Engineer: The target is the flagellar biosynthesis protein FlgN from Gammaproteobacteria.

Target sequence: MSAQLLKQFISSLQQDVQRLDQLNQLLEHQYELMSQRDGEQLQQLNQQSLQLMTALELSHNERDVVLQQFGLQNNRDGMRQLVSRLPAPVQHGTRQLLQELTLKARLCHAQNEKSGKLLASQRQLMQKLTGMHSRTSYPAMPL

Starting minibinder: SIIAILAAQLILVALFQRRIVSYDLDPDDPDEDERELAREMGKTAARGIRLLRDAIEEERRRRQ

Backbone model:
Amino acid sequence: MSAQLLKQFISSLQQDVQRLDQLNQLLEHQYELMSQRDGEQLQQLNQQSLQLMTALELSHNERDVVLQQFGLQNNRDGMRQLVSRLPAPVQHGTRQLLQELTLKARLCHAQNEKSGKLLASQRQLMQKLTGMHSRTSYPAMPL
Amino acid sequence: SIIAILAAQLILVALFQRRIVSYDLDPDDPDEDERELAREMGKTAARGIRLLRDAIEEERRRRQ
């Protein structure tokens, strides 16, 4: 039982590294499509990214359950203790997987932030173009 | 709407990143890393909420 849970835990880390690579590629493609304002392809890619994020969230929740089944806290200290209980041959590789997850999650966040800033900038431009009509309206008066 | 979906994605990626980074076993400064992540998540959530709110209001006006 415990050996199967630990194998599942490690396998989930390996899968999530691959999912984050796929997510980063999707986020980069979404950014390119946002620059071109291609709404139909954006919607298709967004559905794929949401599927990847759902799988990533489920995988993370399953790892939290593993920590709980070993009586460990769902925090850095609990994770450190779980890794220390792994067979010695796999401890280093597991630490590397966690570091790789961190790196790739930060990359996805940075790419998604670029897209969020682009989206906000595009909306601000559209507001300025339509706001040319509102320049004939009276300014709001202080109460 | 495309804007609402992208705003949700922005928030979900930020939340997921925070969950992953909280399990980094060898942070340079774990307390500062946690504070930095909370600040970044706050900025991302605020941006996402603003975009989502504006998209919902725009859609309501179009239906009236």

Analyst: None of these binders has been made or tested; structures and outcomes alike are predictions.

Engineer: Round 1 is I20M, in the binder's first helix, where Ile20 rests against the target's Leu101 and Ala105. What happens?

Analyst: It ranks higher and becomes the template, the design that subsequent mutations build on. Met20 keeps the target's Ala105 and trades Leu101 for His60 and Thr102. A longer, unbranched side chain may fit better between these target helices.

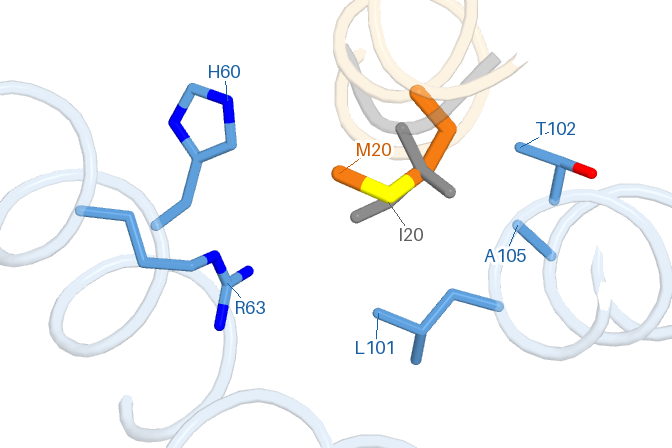
I20M, with the old side chain gray, the new one orange, and target residues including His60, Thr102 and Ala105 blue. These views use one predicted model apiece and draw its polar contacts as dashes; some don't hold up in repeat predictions, and the text doesn't count them.

Engineer: Round 2 combines Q9Y and Y23I. Gln9 hydrogen-bonds to the target's Gln30, Ser49 and Asn112. Tyr23 lies against its His60, Met79, Leu98 and Leu101 and hydrogen-bonds to Arg63.

Analyst: This is a far poorer predicted binder, so the template stays. It cannot be placed reliably on the target. Both mutations plausibly disrupt hydrogen bonds, but their effects cannot be separated.

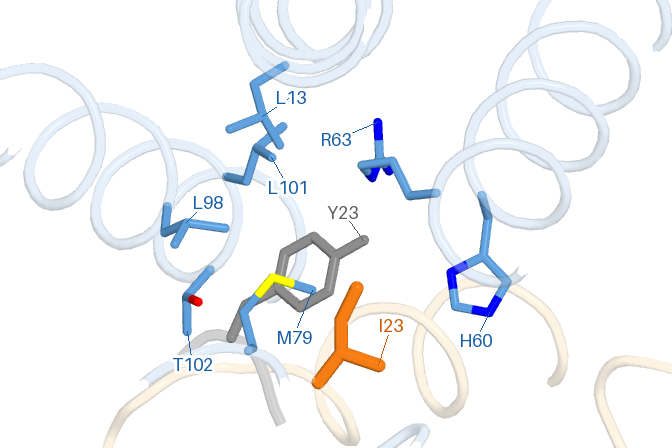
Y23I, with target residues including His60, Arg63, Met79 and Leu98.

Engineer: Round 3 is L25T, in the binder's loop. Leu25 touches the target's Met79, Arg80 and Leu98, with a backbone hydrogen bond to Arg80.

Analyst: It ranks far lower and is dropped. No dependable binding arrangement emerges. Threonine is probably too short and polar for this greasy patch.

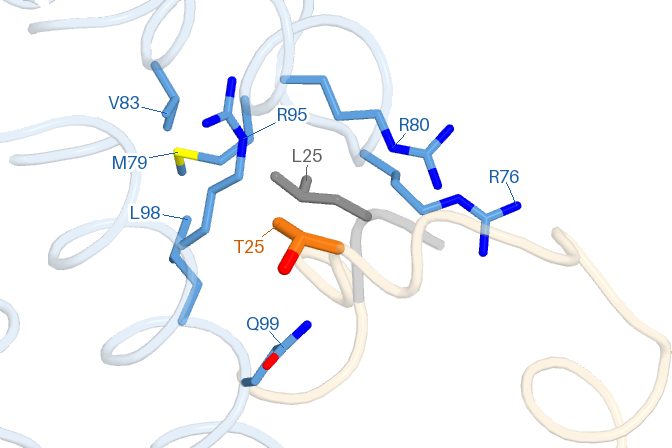
L25T, with target residues including Met79, Arg80 and Leu98.

Engineer: What about F16L in round 4? Phe16, on the first helix, contacts the target's Leu20, Met53, Leu56 and Ala105.

Analyst: It is predicted to be harmless, but brings no gain and is not kept. Leu16 retains only Leu56, while binder Leu12 gains the target's Met53 and binder Arg19 bonds to its Asn61 and Asp64. Those gains may offset the missing ring.

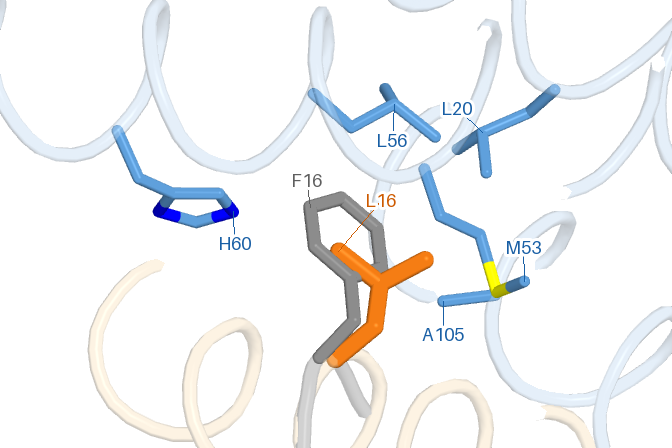
F16L, with the target's Leu20, Met53, Leu56, His60 and Ala105.

Engineer: Round 5 pairs I2M and V21D, at opposite ends of the first helix. Ile2 touches the target's Gly39, and Val21's backbone hydrogen-bonds to its Arg76.

Analyst: The pair is predicted to be helpful, and both enter the template. The binder shifts, Met2 meets the target's Leu42, and Asp21 keeps the backbone bond. Methionine's reach or a negative charge near Arg76 could contribute, though neither is isolated.

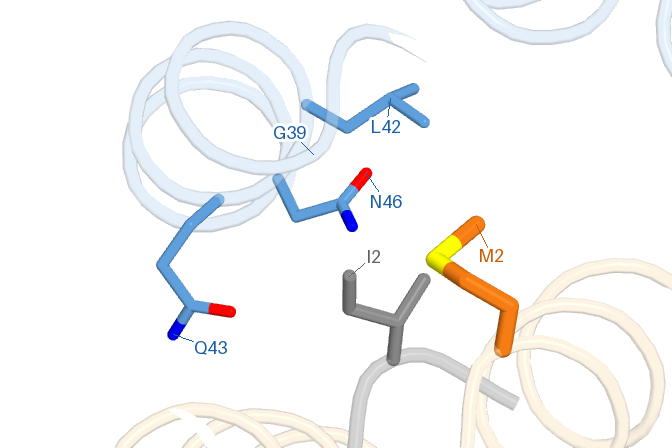
I2M, with the target's Gly39, Leu42, Gln43 and Asn46.

Engineer: Round 6 is Q9A. Gln9 now hydrogen-bonds to the target's Gln30 and Asn112 and leans on its Met53.

Analyst: The design ranks far lower, so Gln9 stays. Ala9 only grazes Asn112, and the binder moves. A methyl group cannot replace the amide's hydrogen bonds, which likely hold this helix in position.

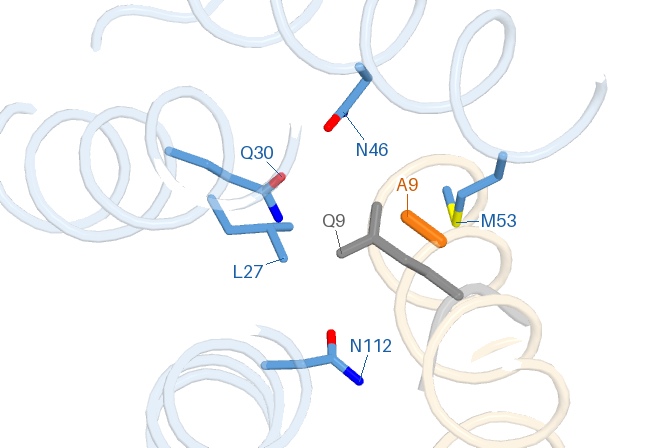
Q9A, with target residues including Gln30, Met53 and Asn112.

Engineer: Round 7 makes M20I and L25G. Met20 currently touches the target's Leu20 and Leu101, and Leu25 still covers its Met79, Arg80 and Leu98.

Analyst: Together they are predicted to be very harmful and are discarded. Ile20 contacts the target's Leu101, Thr102 and Ala105, but Gly25 leaves its patch and merely brushes Arg76. Losing leucine is a likely cause, given L25T, although reversing the first mutation may also cost something.

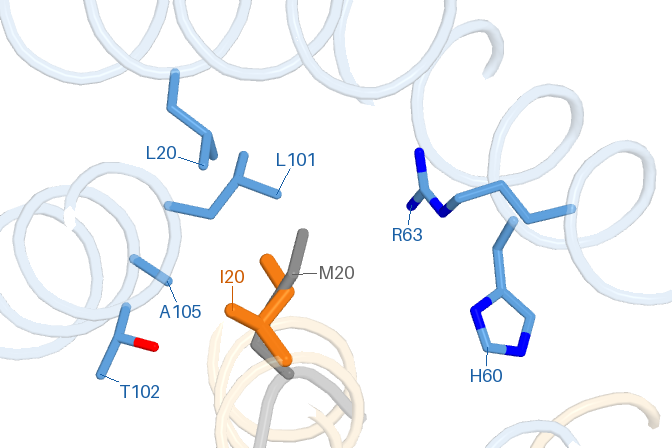
M20I, with target residues including Leu20, Leu101, Thr102 and Ala105.

Engineer: Round 8 is S22E, near the end of the first helix. Ser22 has only glancing contact with the target's Asn75, Arg76 and Met79.

Analyst: It is a poorer predicted binder and is set aside. Glu22 skims the target's Asn74, Asn75 and Arg76 without forming a salt bridge, and binder Arg19 loses its bridge to target Asp64. The added bulk and charge may disturb neighbors for little return.

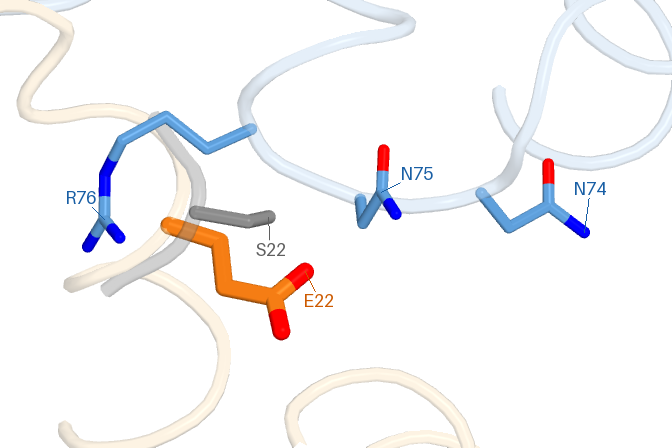
S22E, with the target's Asn74, Asn75 and Arg76.

Engineer: Round 9 moves to the second helix with L52I. Leu52 sits against the target's Leu50 and Met53.

Analyst: That ranks lower, and leucine stays. Ile52 makes no lasting target contact, and the binder shifts. Branching nearer the backbone probably suits this hydrophobic spot less well.

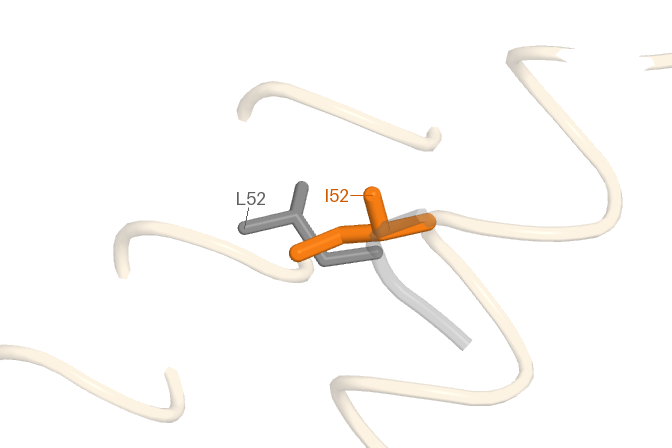
L52I, with the old binder overlaid on the new pose and no target residue near enough to draw.

Engineer: Round 10 is G48Y, on the same helix. Gly48 has no consistent contact with the target.

Analyst: This gives a better predicted binder and a new template. Tyr48 has no consistent contact either, and although binder Met20 gains target Thr102, the contacts do not really explain the result. Replacing flexible glycine might steady the helix.

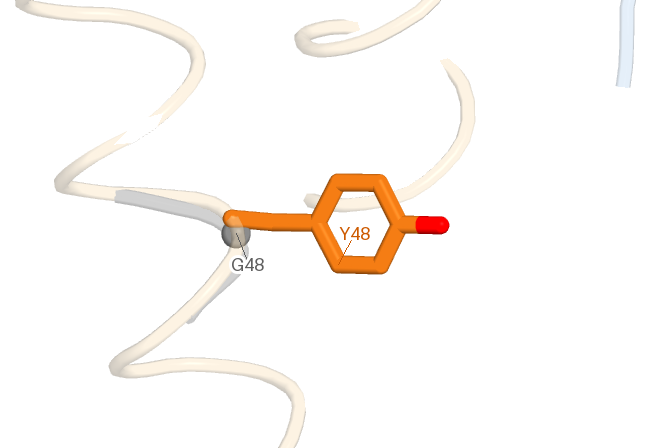
G48Y, with no target residue close enough to show.

Engineer: Round 11 joins R18K and P27V. Arg18, on the first helix, lacks a stable target contact, while Pro27 in the loop touches the target's Arg76.

Analyst: The pair ranks higher, and both are carried forward. Lys18 remains unengaged, while Val27 keeps Arg76 and adds a backbone hydrogen bond to target Arg80. Removing proline may let the loop settle more favorably, but a contribution from Lys18 cannot be excluded.

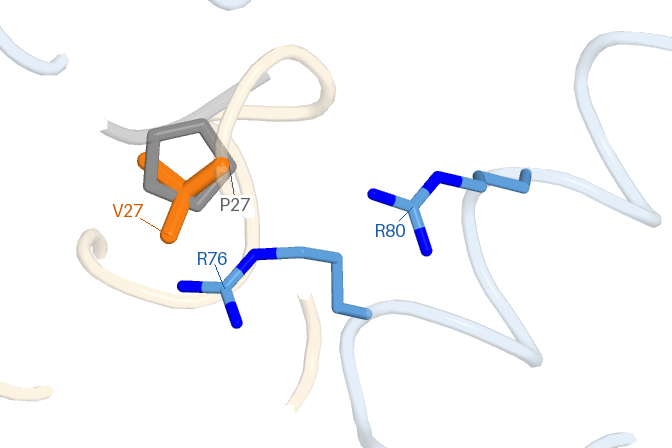
P27V, with the target's Arg76 and Arg80.

Engineer: Round 12 is I11R with F16L. Ile11, on the first helix, has no regular target partner; Phe16 now lies against the target's Met53, Leu56 and Glu57.

Analyst: It ranks far lower, leaving the template unchanged. Arg11 forms a salt bridge to target Glu57 and a hydrogen bond to Thr54, while Leu16 moves to Ala105, Cys108 and His109. Binder Met2 and Ile3 lose contacts, so the new bonds may come at the price of displacing the helix.

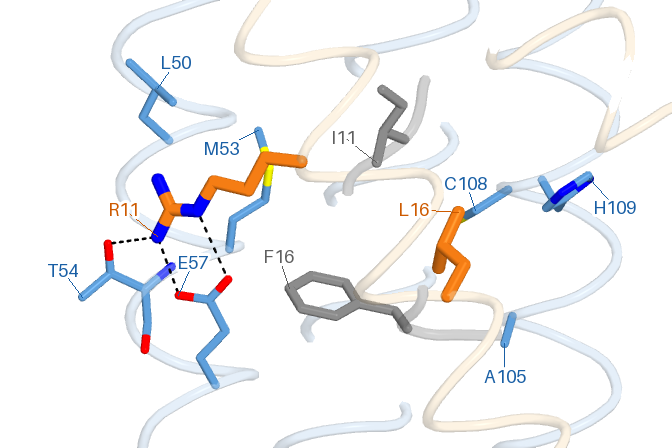
F16L and I11R, with target residues including Thr54, Glu57, Cys108 and His109.

Engineer: Round 13 combines A8S and S22Y. Ala8, also on the first helix, makes no persistent contact, and Ser22 now rests on the target's Asn75 and Arg76.

Analyst: The combination ranks about level and is not adopted. The binder sits differently, with Ser8 hydrogen-bonding to target Asn46. Tyr22 spreads over the target's His60, Leu67, Asn74 and Met79 and hydrogen-bonds to Asp64 and the Asn75 backbone. This seems to exchange one arrangement for a comparable one.

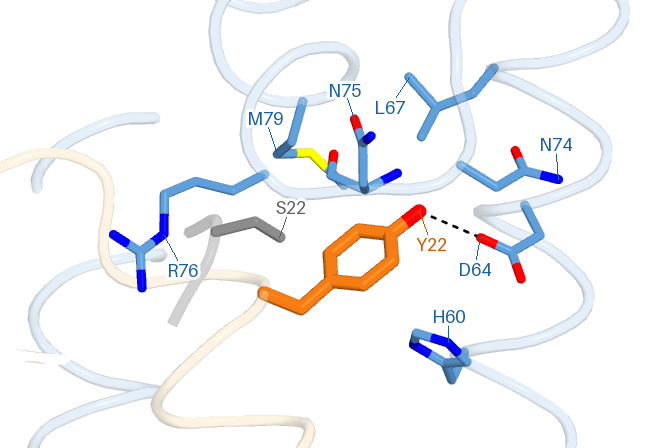
S22Y, with target residues including His60, Asp64, Leu67 and Asn75.

Engineer: Round 14 pairs F16L with R50D. Phe16 has its Met53, Leu56 and Glu57 partners on the target; Arg50, on the second helix, has no steady ones.

Analyst: The result is a much poorer predicted binder, and neither is kept. Asp50 is unengaged too. Leu16 again moves to the target's Ala105, Cys108 and His109, and binder Met2 and Ile3 lose contacts. The shift may be responsible, but F16L alone is harmless on an earlier template, so the charge reversal could matter.

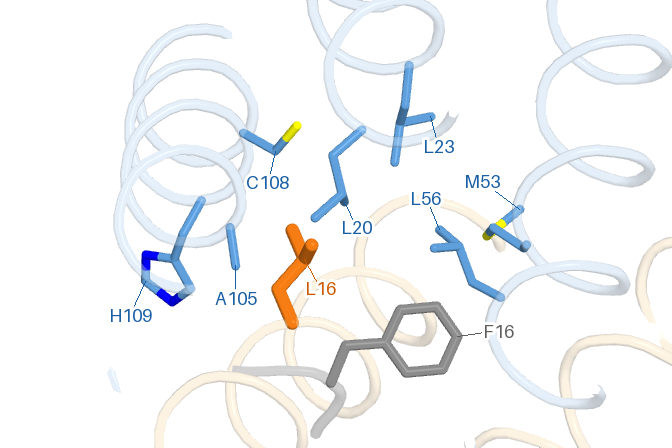
F16L, with target residues including Met53, Ala105, Cys108 and His109.

Engineer: Round 15 makes D33N in the loop and R62M in the second helix. Neither original residue consistently touches the target.

Analyst: They are predicted to be harmless, without improving on the template, which stays. Neither replacement engages the target, probably explaining the lack of change.

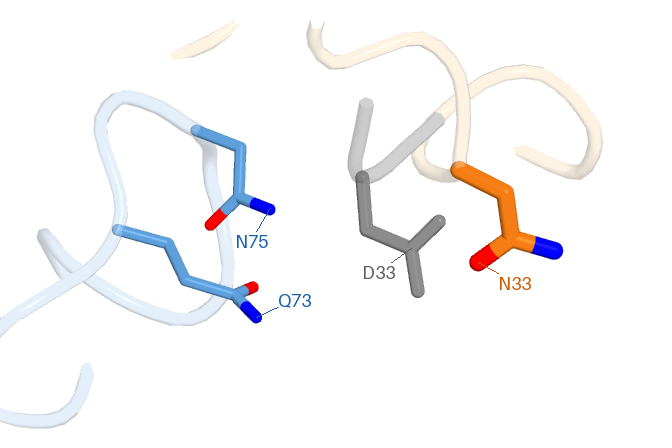
D33N, with the target's Gln73 and Asn75.

Engineer: Round 16 brings I11R and S22Y together. Ile11 is unengaged, and Ser22 touches the target's Asn75 and Arg76.

Analyst: This ranks far lower and is dropped. Arg11 again bridges to target Glu57, and Tyr22 bonds to Asp64. However, binder Met2 loses the target's Gln30 and Met34, and binder Ile3 loses its Leu119. The new contacts apparently fail to compensate for the shift.

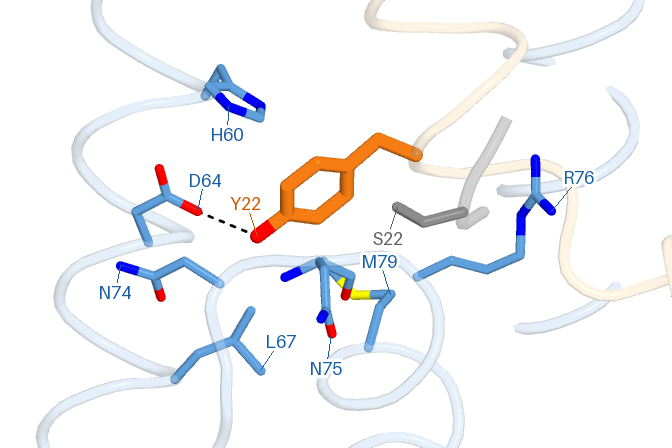
S22Y, with target residues including Asp64, Asn74, Asn75 and Met79.

Engineer: Round 17 is S22Y alone, replacing that same serine beside the target's Asn75 and Arg76.

Analyst: It is predicted to be strongly harmful, so serine remains. Tyr22 contacts the target's His60, Leu67, Asn74 and Asn75 and bonds to Asp64, but binder Met2 and Ile3 lose the same partners. The ring may lever the helix out of place. By comparison, A8S appears to offset that cost in round 13, perhaps by supporting a different pose.

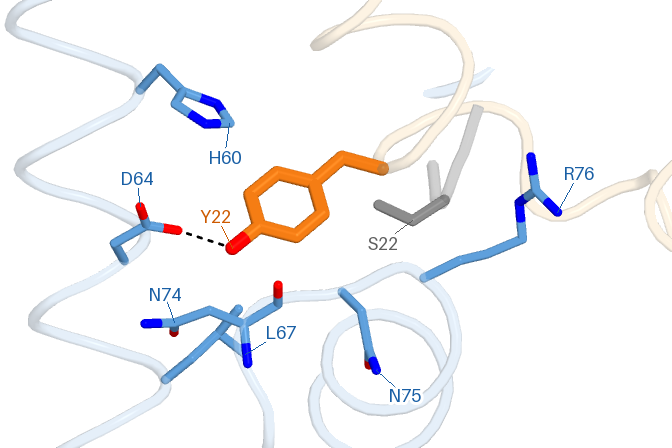
S22Y, with target residues including His60, Asp64, Leu67 and Asn74.

Engineer: Round 18 is M20I with S22Y. Met20 contacts the target's Leu20 and Leu101, and Ser22 its Asn75 and Arg76.

Analyst: The design ranks far lower than the template and is discarded. Ile20 touches the target's His60, Leu101, Thr102 and Ala105, and Tyr22 bonds to Asp64. Binder Met2 again loses target Gln30 and Met34, suggesting that isoleucine does not relieve the displacement seen with tyrosine.

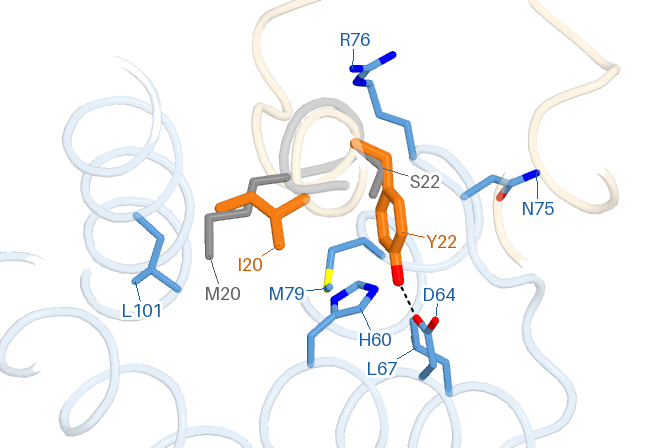
S22Y and M20I, with target residues including His60, Asp64 and Leu101.

Engineer: Round 19 combines M2I and F16L. Met2 nestles against the target's Gln30, Met34 and Leu42, and Phe16 against its Met53, Leu56 and Glu57.

Analyst: It is a far poorer predicted binder, and the template holds. Ile2 meets target Gln122 instead, Leu16 moves to Ala105, Cys108 and His109, and binder Ile3 loses target Leu119 and Arg123. Shortening both side chains may let the helix slip, though neither can be blamed alone.

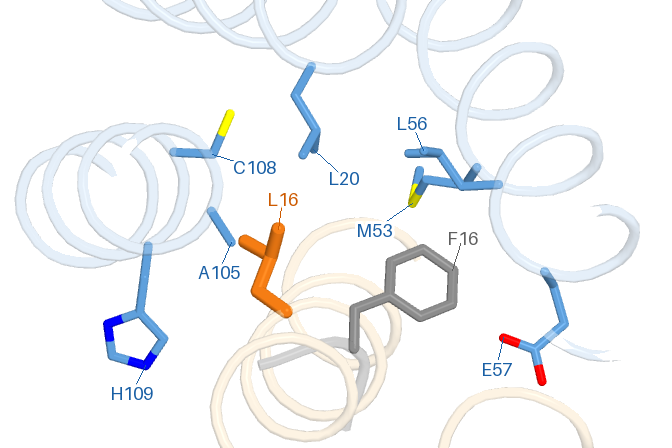
F16L, with target residues including Met53, Leu56, Cys108 and His109.

Engineer: Which design is best overall?

Analyst: The template from round 11, carrying I2M, R18K, I20M, V21D, P27V and G48Y. It ranks far higher than the start, and its interface is predicted with confidence.

Final sequence: SMIAILAAQLILVALFQKRMDSYDLDVDDPDEDERELAREMGKTAARYIRLLRDAIEEERRRRQ

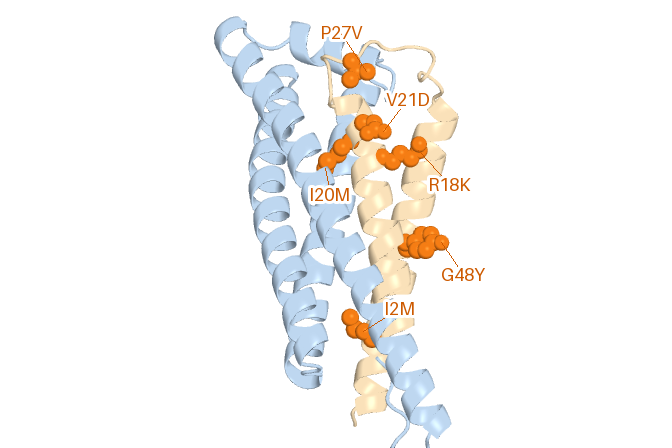
The final complex, with the target pale blue, the binder pale orange, and side chains that differ from the start as orange spheres.

Engineer: What does this target want from a binder?

Analyst: The predictions favor a first helix held along its length by hydrophobic side chains around a polar anchor. That anchor is binder Gln9, whose amide bonds to the target's Gln30 and Asn112. Binder Met2, Ile3 and Leu6 cover the target's Met34, Leu42 and Leu119, while flexible methionine at position 20 reaches its Leu20 and Leu101. Phenylalanine is the safer choice at 16: leucine is tolerated alone on an early template, but every later pair containing it ranks far lower.

Further along, binder Tyr23 offers both a ring and hydrogen bonds to the target's His60 and Arg63, though it is never changed alone. The predictions favor a sizeable hydrophobic residue at 25, against target Met79 and Leu98, and a loop backbone able to bond with Arg76 and Arg80. On the second helix, they prefer leucine at 52, against target Leu50 and Met53, and tyrosine over glycine at 48.

They disfavor removing the amide at binder position 9, shrinking 25, placing glutamate at 22 or tyrosine there without A8S, and both pairs containing Arg11. Above all, they favor keeping the first helix seated at both ends over adding local contacts that dislodge it.